# Mutating a minibinder against a tyrosine phosphatase domain protein

The target was a tyrosine specific protein phosphatases domain-containing protein from Alphaproteobacteria.

Target sequence: MKPSIYPVVADHPGQLFIMPKPSGEWLQEDMQHYRSLGVDMIISMLETTEANELSLHNENDVCTDNSMKFLNFPITDRGLPDKNEFKELVCIVQSCLTNGEGIAVHCRAGIGRSGMLVCCALAGFIGSASDAIEVVSQARGVTVPDTQEQRMFIESIVQELMT

Starting binder sequence: VSEEVKKLAREFQRELQKVPGPFKLRLEAQDILAKVMKGEGDPEEQAKQLEKIVEEIRKKGSKIDVKALKKLMKAMKKEA

Modelled complex:
């Protein structure tokens, strides 16, 4: 069974994806699938204890086995990250996309925490936080992100990066 | 490249994930480690590059455990 992964299309050379967590049981197969779609790096927003509970403690090793880079940026479920660290991560994702790299971002469901990063990164190419949120929501098939606080955070980050 | 080098490169990669920011340096290290695990490039030059990256990470205030790097560098030199 192929894992869910949702391409988010905008005017950039690299591919951007939002997705739910990979299967812990089928992790090798899921990673092979992501790589076959052109994913070069996976970013997990899961907390360490959360990843362990989901059988994803070895996600980094399996990414490596499949020629993908891995970053973990843990955010509490339905929570917000530190602004300065998050802006750095947004800029890294945007740079990777400009360089033609494929990036897949996940949390548990691929909506809230992942939505914040994907929307912020995409907004740099679209020029609007609200338009980025709409594009990502349409790609994911549900409203992104999970909470109004997370939406306001996206808007705040995008405003600060545009200035 | 030996299984020992691959194992130690993965151990060091896990240590990199424990470090908050500076993401650019951590990604540069992962690029080098990918080549090391494939047996591509010059092990001596790669070891110097990794050591410099760790030094820069520590200069930015991040606490990174260097034991994994030292073990990896020792194993890489044996591959010569």
């Amino acid at each position: 069974m192929k894992p869910s992964i949702y391409p988010v299309v905008a005017d950039h050379p690299g591919q951007l994806f939002i997705m739910p967590k990979p299967s812990g049981e089928w992790l090798q197969e899921d990673m092979q699938h992501y790589r076959s779609l052109g994913v070069d790096m996976i970013i997990s927003m899961l907390e360490t204890t959360e990843a362990n509970e989901l059988s994803l403690h070895n996600e980094n090793d399996v990414c490596t086995d499949n020629s993908m880079k891995f970053l973990n940026f843990p955010i509490t479920d339905r929570g917000l990250p530190d602004k300065n660290e998050f802006k750095e991560l947004v800029c890294i994702v945007q740079s990777c996309l400009t360089n033609g790299e494929g990036i897949a971002v996940h949390c548990r469901a691929g909506i809230g925490r992942s939505g914040m990063l994907v929307c912020c990164a995409l907004a740099g190419f679209i020029g609007s936080a609200s338009d980025a949120i709409e594009v990502v929501s349409q790609a994911r098939g549900v409203t992104v992100p999970d909470t109004q606080e997370q939406r306001m955070f996206i808007e705040s980050i995008v405003q600060e990066l545009m200035t | 490249v030996s299984e020992e080098v691959k194992k130690l490169a993965r151990e060091f990669q896990r240590e990199l994930q424990k470090v908050p920011g500076p993401f650019k340096l951590r990604l540069e290290a992962q690029d080098i480690l990918a080549k090391v695990m494939k047996g591509e490039g010059d092990p001596e030059e790669q070891a110097k590059q990794l050591e410099k990256i760790v030094e820069e990470i520590r200069k930015k205030g991040s606490k990174i455990d260097v034991k994994a790097l030292k073990k990896l560098m020792k194993a890489m030199k044996k591959e010569a």

All structures and effects on binding described here were predicted by computer, not measured in a laboratory.

## Step 1: p.Gln17Val/p.Pro20His

Gln17, in the binder's first helix, lay against target Phe70 and hydrogen-bonded to the backbone of Phe70 and Asn72. Binder Pro20, in the following loop, had no lasting contact.

The variant ranked better and became the parent for the next mutations. Val17 rested against target Asn60 and Phe70, while His20 touched and hydrogen-bonded to target Glu85. Together, these contacts may have outweighed the lost backbone bonds.

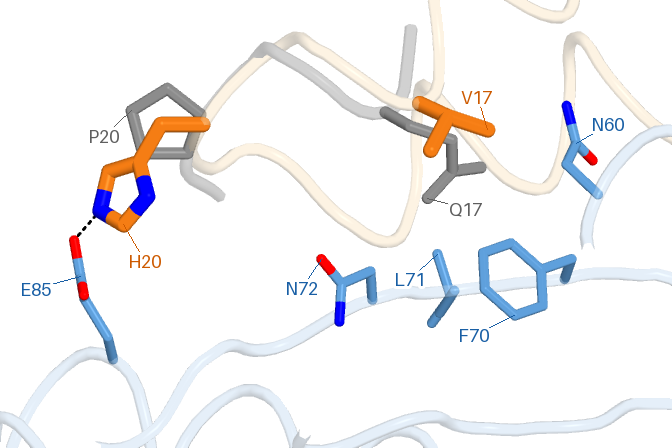
The p.Gln17Val/p.Pro20His mutations, with old side chains gray, new ones orange, and target residues including Asn60, Phe70 and Glu85 blue. Only one of the repeated predictions is pictured each time, with dashes for its possible hydrogen bonds; the text follows the consensus of the predictions, so the two can differ.

## Step 2: p.Gln13Met/p.Met37Lys

In the parent, Gln13 of the first helix hydrogen-bonded to target Asn60 and Thr64, and Met37 of the second leaned on that same threonine.

Computed binding went down, so the parent stayed. Lys37 formed a salt bridge with target Asp65, but Met13 merely touched the glutamine's partners. Losing those hydrogen bonds was one plausible cost.

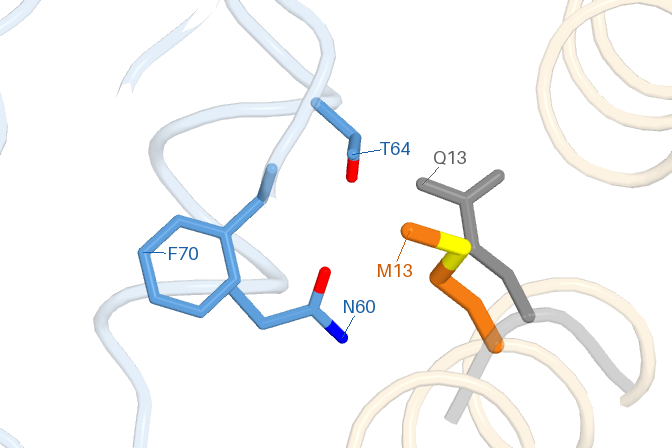
The p.Gln13Met mutation beside target Asn60, Thr64 and Phe70.

## Step 3: p.Pro22Met/p.Met37Lys

Binder Met37, against target Thr64, changed again, this time with loop residue Pro22, which grazed target Glu88.

This design was expected to be a stronger binder, and both mutations were kept. Lys37 hydrogen-bonded to the target's Thr64 backbone, while Met22 found no stable partner. The contrast with step 2 cast suspicion on Met13 there, but did not establish which mutation helped here.

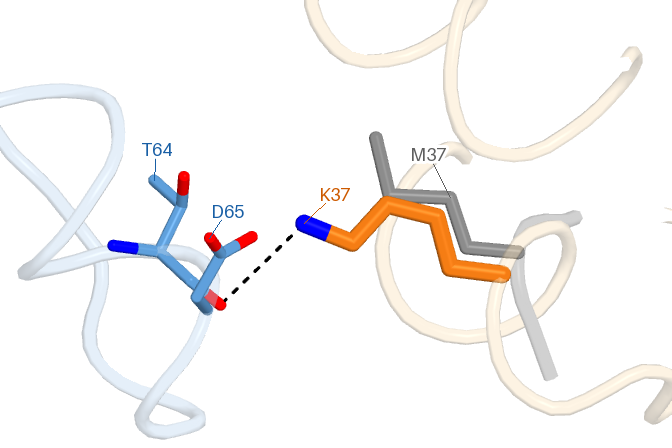
The p.Met37Lys mutation near target Thr64 and Asp65.

## Step 4: p.Phe23Met/p.Arg26Asn/p.Lys37Tyr

On the binder's second helix, Phe23 covered a largely hydrophobic target patch of Leu71, Phe73, Glu88, Leu89 and Ile92. Arg26 touched target Leu71 and hydrogen-bonded to Asn72, while Lys37 bonded to the target's Thr64 backbone.

The combination ranked worse and was dropped. Met23 still covered the patch, but Asn26 and Tyr37 only rested on target Leu71 and Thr64, respectively. The missing hydrogen bonds may have mattered.

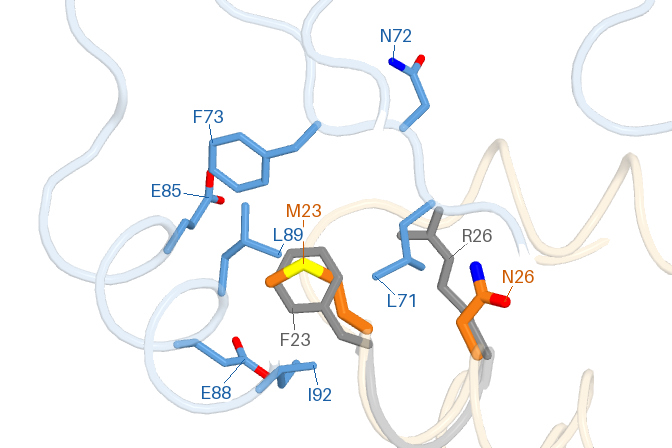
The p.Phe23Met/p.Arg26Asn mutations with target Leu71, Asn72, Phe73 and Ile92.

## Step 5: p.Phe23Tyr/p.Asp31Glu

The parent's Phe23 occupied the hydrophobic patch, and Asp31, further along its helix, formed a salt bridge with target Lys69.

A weaker binder was expected, and neither mutation was kept. Both sets of contacts survived, but Glu31 sat near target Glu101. Repulsion between these acids, or a tyrosine hydroxyl in greasy surroundings, could have been responsible.

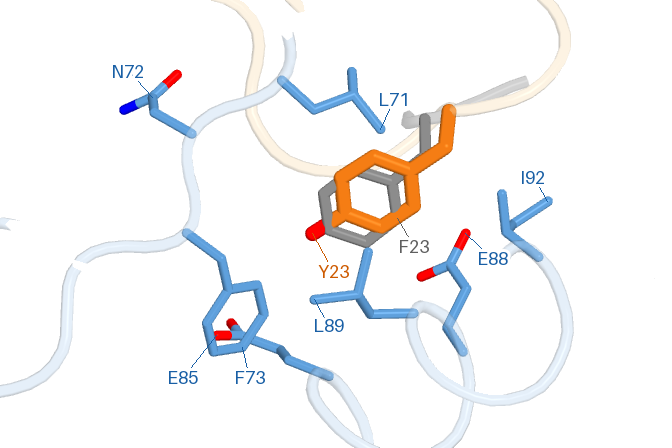
The p.Phe23Tyr mutation among target Leu71, Phe73, Leu89 and Ile92.

## Step 6: p.Gln30Ile/p.Asp31Trp

Gln30, midway along the binder's second helix, hydrogen-bonded to the target's Phe70 backbone and lay against Lys69, the salt-bridge partner of binder Asp31.

Computed binding went down sharply, leaving the parent in place. The variant could not be placed reliably on the target. Isoleucine cannot make the side-chain hydrogen bond, nor tryptophan the salt bridge, so either might have contributed.

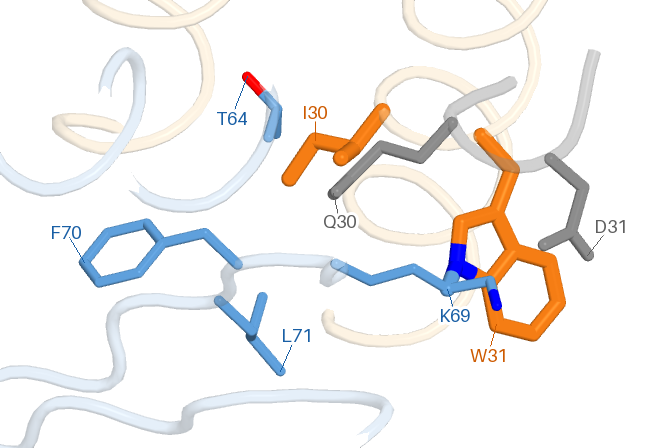
The p.Gln30Ile/p.Asp31Trp mutations near target Lys69 and Phe70.

## Step 7: p.Gln30Met/p.Asp31Pro

The same binder pair, facing target Lys69 and Phe70, received different replacements.

The result ranked far worse and was discarded, with no dependable binding arrangement. Besides the loss of the same polar groups, proline may have distorted the helix.

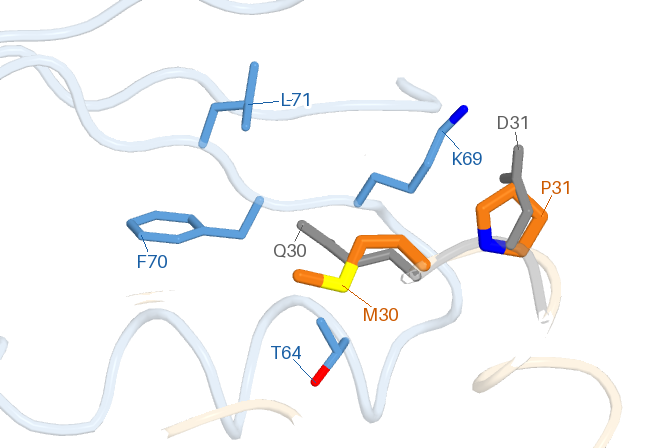
The p.Gln30Met/p.Asp31Pro variant overlaid on the parent's pose, by target Lys69 and Phe70.

## Step 8: p.Phe23Ser/p.Gln30Asn/p.Arg58Lys

Binder Phe23 sat on the hydrophobic patch, and Gln30 met target Lys69 and Phe70. Arg58, in the binder's third helix, had no persistent contact.

Computed binding went up, making this the new parent. The binder shifted: Ser23 gave up the patch but hydrogen-bonded through its backbone to target Glu88, and Asn30 bonded to target Asn60 and the Phe70 backbone. Lys58 remained unengaged.

Elsewhere, binder Arg10 switched its salt bridge from target Asp65 to Asp61, which binder Arg14 released. Arg26 bonded to the target's Asn72 backbone, and Ala34 met target Thr64. Smaller side chains may have allowed a better polar fit, although no mutation was tested alone.

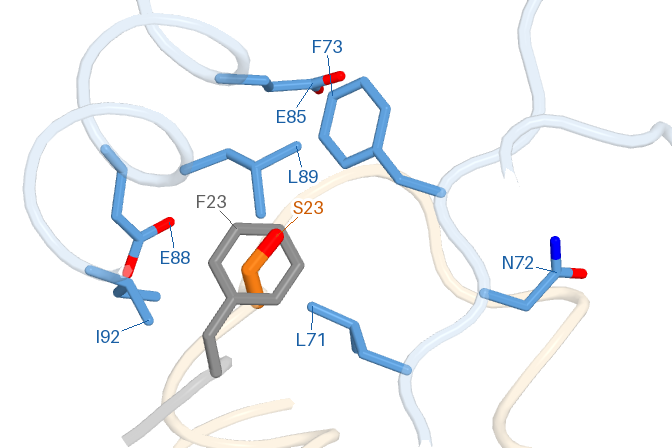
The p.Phe23Ser mutation with target Leu71, Phe73, Glu88 and Ile92.

## Step 9: p.Ser23Tyr/p.Asn30Phe/p.Lys37Arg

In this parent, Ser23 bonded to target Glu88, Asn30 linked target Asn60 and Phe70, and Lys37 formed a salt bridge with target Asp61.

The variant ranked far worse and was set aside. The binder moved again, with Tyr23 reaching the hydrophobic patch, Phe30 only brushing target Phe70 and Leu71, and Arg37 resting on target Thor64. Binder Arg10 returned to target Asp65. Regaining the patch apparently could not offset losing the Asn30 hydrogen bonds and the bridges to Asp61.

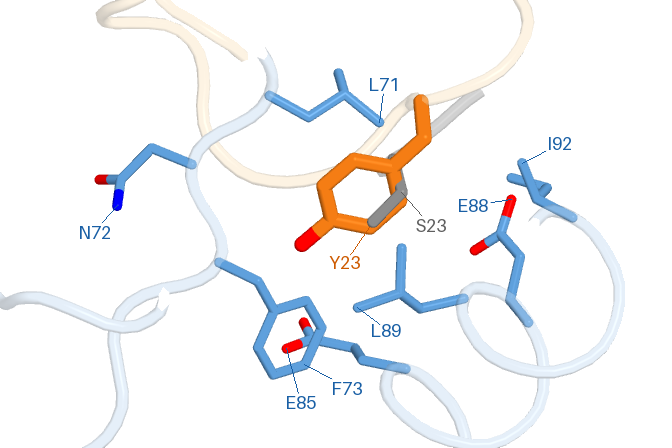
The p.Ser23Tyr mutation beside target Leu71, Phe73 and Ile92.

## Step 10: p.Arg10Tyr/p.Ser23Ala/p.Lys38Arg

Arg10, on the binder's first helix, paired with target Asp61. On the second, Ser23 bonded to target Glu88 and Lys38 to the target's Thr64 backbone.

Expected to be a much weaker binder, this design was rejected. Its placement was uncertain, but removing the positive charge facing Asp61 was a possible cause.

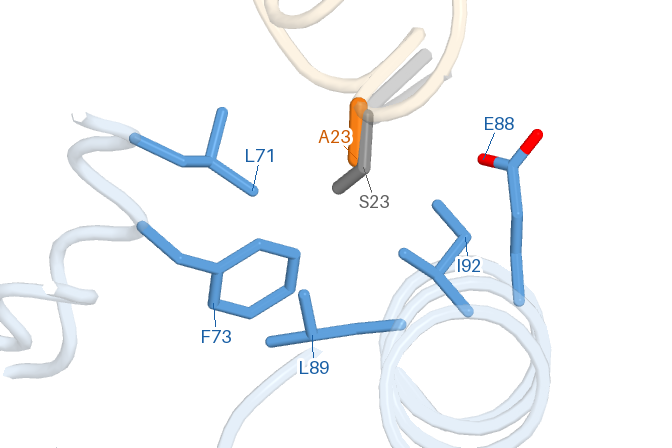
The p.Ser23Ala mutation near target Leu71, Phe73 and Glu88.

## Step 11: p.Lys24Pro/p.Leu27Ile/p.Asn30Ser

Along the binder's second helix, Lys24 skimmed target Glu88 and Ile92, Leu27 nestled against target Met41 and Leu71, and Asn30 bonded to target Asn60 and Phe70.

Computed binding went far down, and the parent remained. No trustworthy complex emerged. Serine may have been too short to replace asparagine, while proline and the beta-branched isoleucine could have disturbed the helix or its fit.

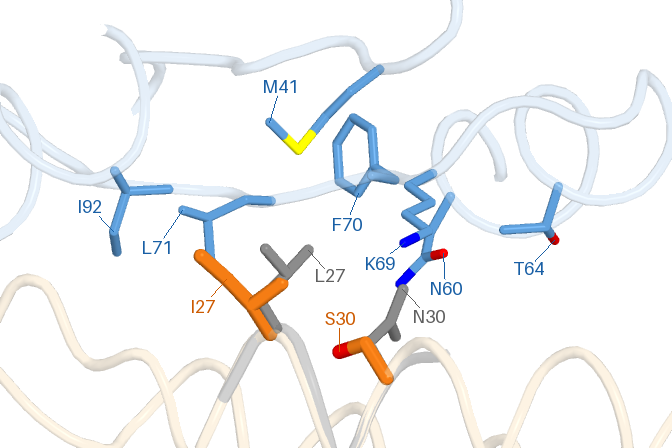
The p.Leu27Ile/p.Asn30Ser mutations superimposed on the parent's pose, with target Met41, Asn60, Phe70 and Leu71.

## Step 12: p.Asp31Arg/p.Lys37Arg

Binder Asp31 now only grazed target Lys69, while Lys37 paired with target Asp61.

These mutations ranked far worse and were not retained. Without a reliable structure the reason stayed speculative, though Arg31 might have repelled the target lysine.

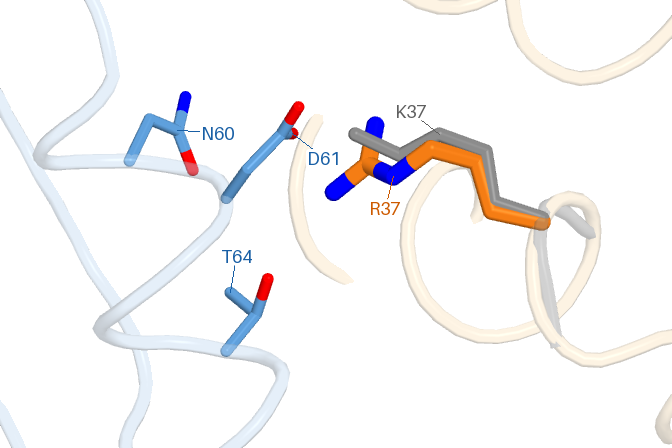
The p.Lys37Arg mutation overlaid on the parent's pose, near target Asn60, Asp61 and Thr64.

## Step 13: p.Arg10Leu/p.Lys24Arg

The parent's Arg10 held its salt bridge to target Asp61, and Lys24 lightly touched target Glu88 and Ile92.

A much weaker binder was expected, so the parent stood. Arg24 settled against Ile92, but Leu10 had no stable contact, suggesting that the lost charge pair outweighed the added packing.

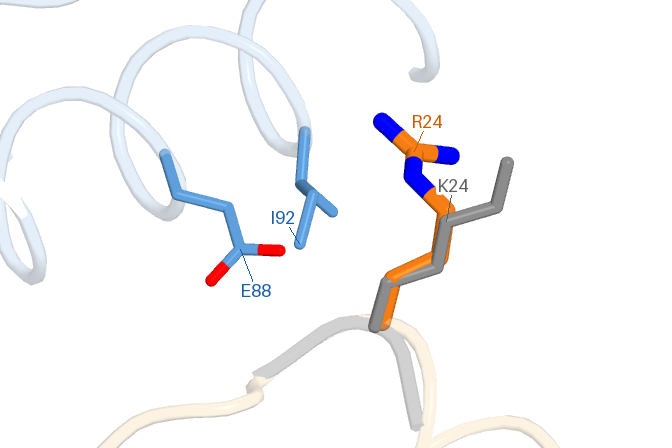
The p.Lys24Arg mutation beside target Glu88 and Ile92.

## Step 14: p.Ser23Arg/p.Asp31Glu

Binder Ser23 bonded through its backbone to target Glu88, and Asp31 made marginal contact with target Lys69.

Computed binding went down steeply, and the pair was dropped. The binder's position was unresolved. A long, charged arginine may have suited the hydrophobic patch poorly, though Glu31 had also accompanied the decline in step 5.

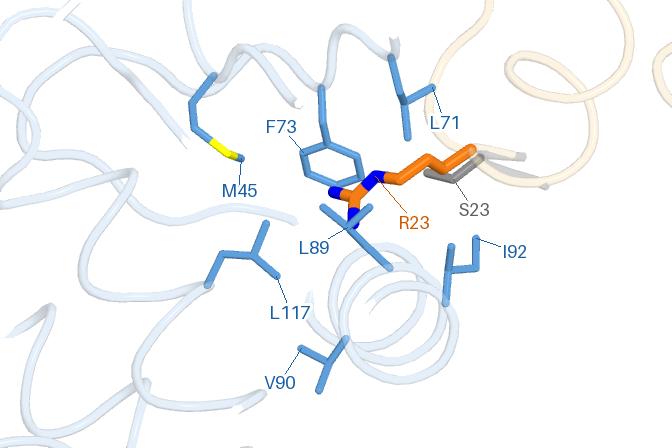
The p.Ser23Arg mutation laid over the parent's pose, among target Leu71, Phe73, Leu89 and Ile92.

## Step 15: p.Arg10Leu/p.Gln13Asn

On the binder's first helix, Arg10 paired with target Asp61, while Gln13 just reached target Asn60 and Asp61.

This variant ranked far worse and was discarded. Leu10 only brushed Asp61, and Asn13 scarcely met Asn60. As in step 13, the missing salt bridge was the likeliest explanation.

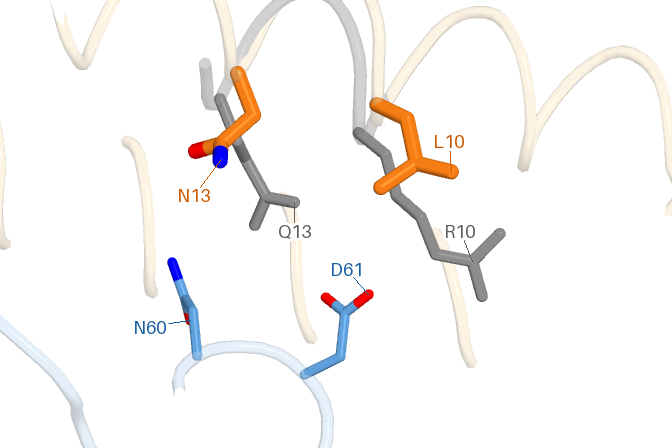
The p.Arg10Leu/p.Gln13Asn mutations with target Asn60 and Asp61.

## Step 16: p.Gly21Ala/p.Arg26His

Gly21, in the binder's loop, skimmed target Glu85. Arg26 lay on target Leu71 and hydrogen-bonded to the Asn72 backbone.

The design was expected to be a far weaker binder and was not kept. Its contacts could not be trusted. Histidine may have lacked arginine's reach, or alanine may have strained the loop.

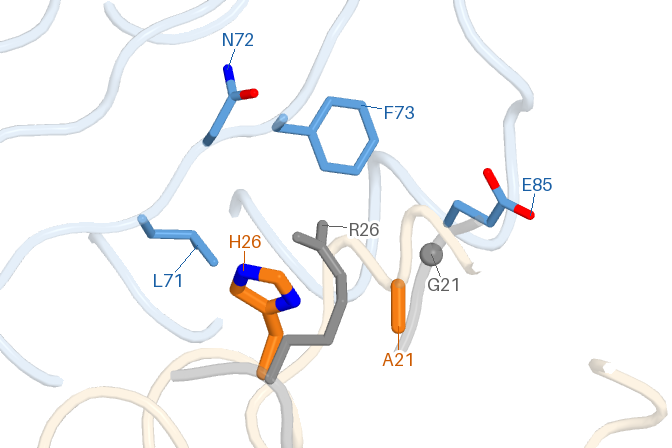
The p.Gly21Ala/p.Arg26His variant superimposed on the parent's pose, by target Leu71, Asn72 and Glu85.

## Step 17: p.Ser23Asp/p.Arg26His

The parent's Ser23 bonded to target Glu88, while Arg26 engaged target Leu71 and Asn72.

Computed binding went down greatly, and the parent was retained. No reliable arrangement was found. Asp23 might have repelled Glu88, compounding the loss of the arginine.

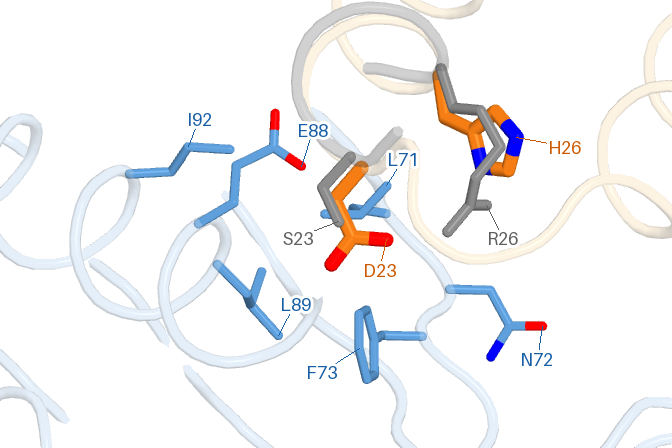
The p.Ser23Asp/p.Arg26His variant overlaid on the parent's pose, with target Leu71, Asn72 and Glu88.

## The final design and what the predictions favored

The best design came from step 8 and ranked far better than the start. It carried p.Gln17Val/p.Pro20His/p.Pro22Met/p.Phe23Ser/p.Gln30Asn/p.Met37Lys/p.Arg58Lys, and its interface was predicted with confidence.

Final binder sequence: VSEEVKKLAREFQRELVKVHGMSKLRLEANDILAKVKKGEGDPEEQAKQLEKIVEEIKKKGSKIDVKALKKLMKAMKKEA

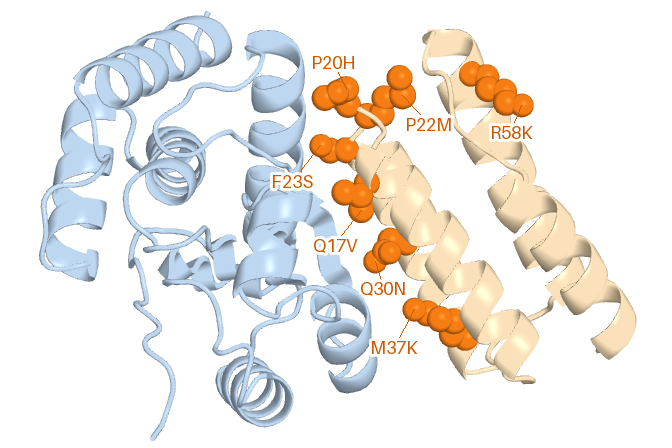
The whole final complex, with the target pale blue, the binder pale orange, and side chains that differ from the start as orange spheres.

Because mutations always came in groups, preferences at single positions remained inferences. The predictions favored positive charges, Arg10 and Lys37, facing target Asp61. They also favored hydrogen bonds to the backbone of the target's strand, from a long arginine at binder position 26 to Asn72 and from an amide at position 30 to Phe70. Asparagine there also reached target Asn60.

Around these, the binder's nonpolar Leu27 lay on target Met41 and Leu71, while Ala34 touched target Thr64 and Lys38 bonded to its backbone. Filling the hydrophobic patch was not required, since a small serine at binder position 23 suited the final arrangement.

The changes to avoid, judging by the combinations that ranked worse, were removing the binder's Arg10, shortening Arg26, losing the amide at position 30, replacing Asp31, Lys37 or Ser23, and putting proline into the second helix.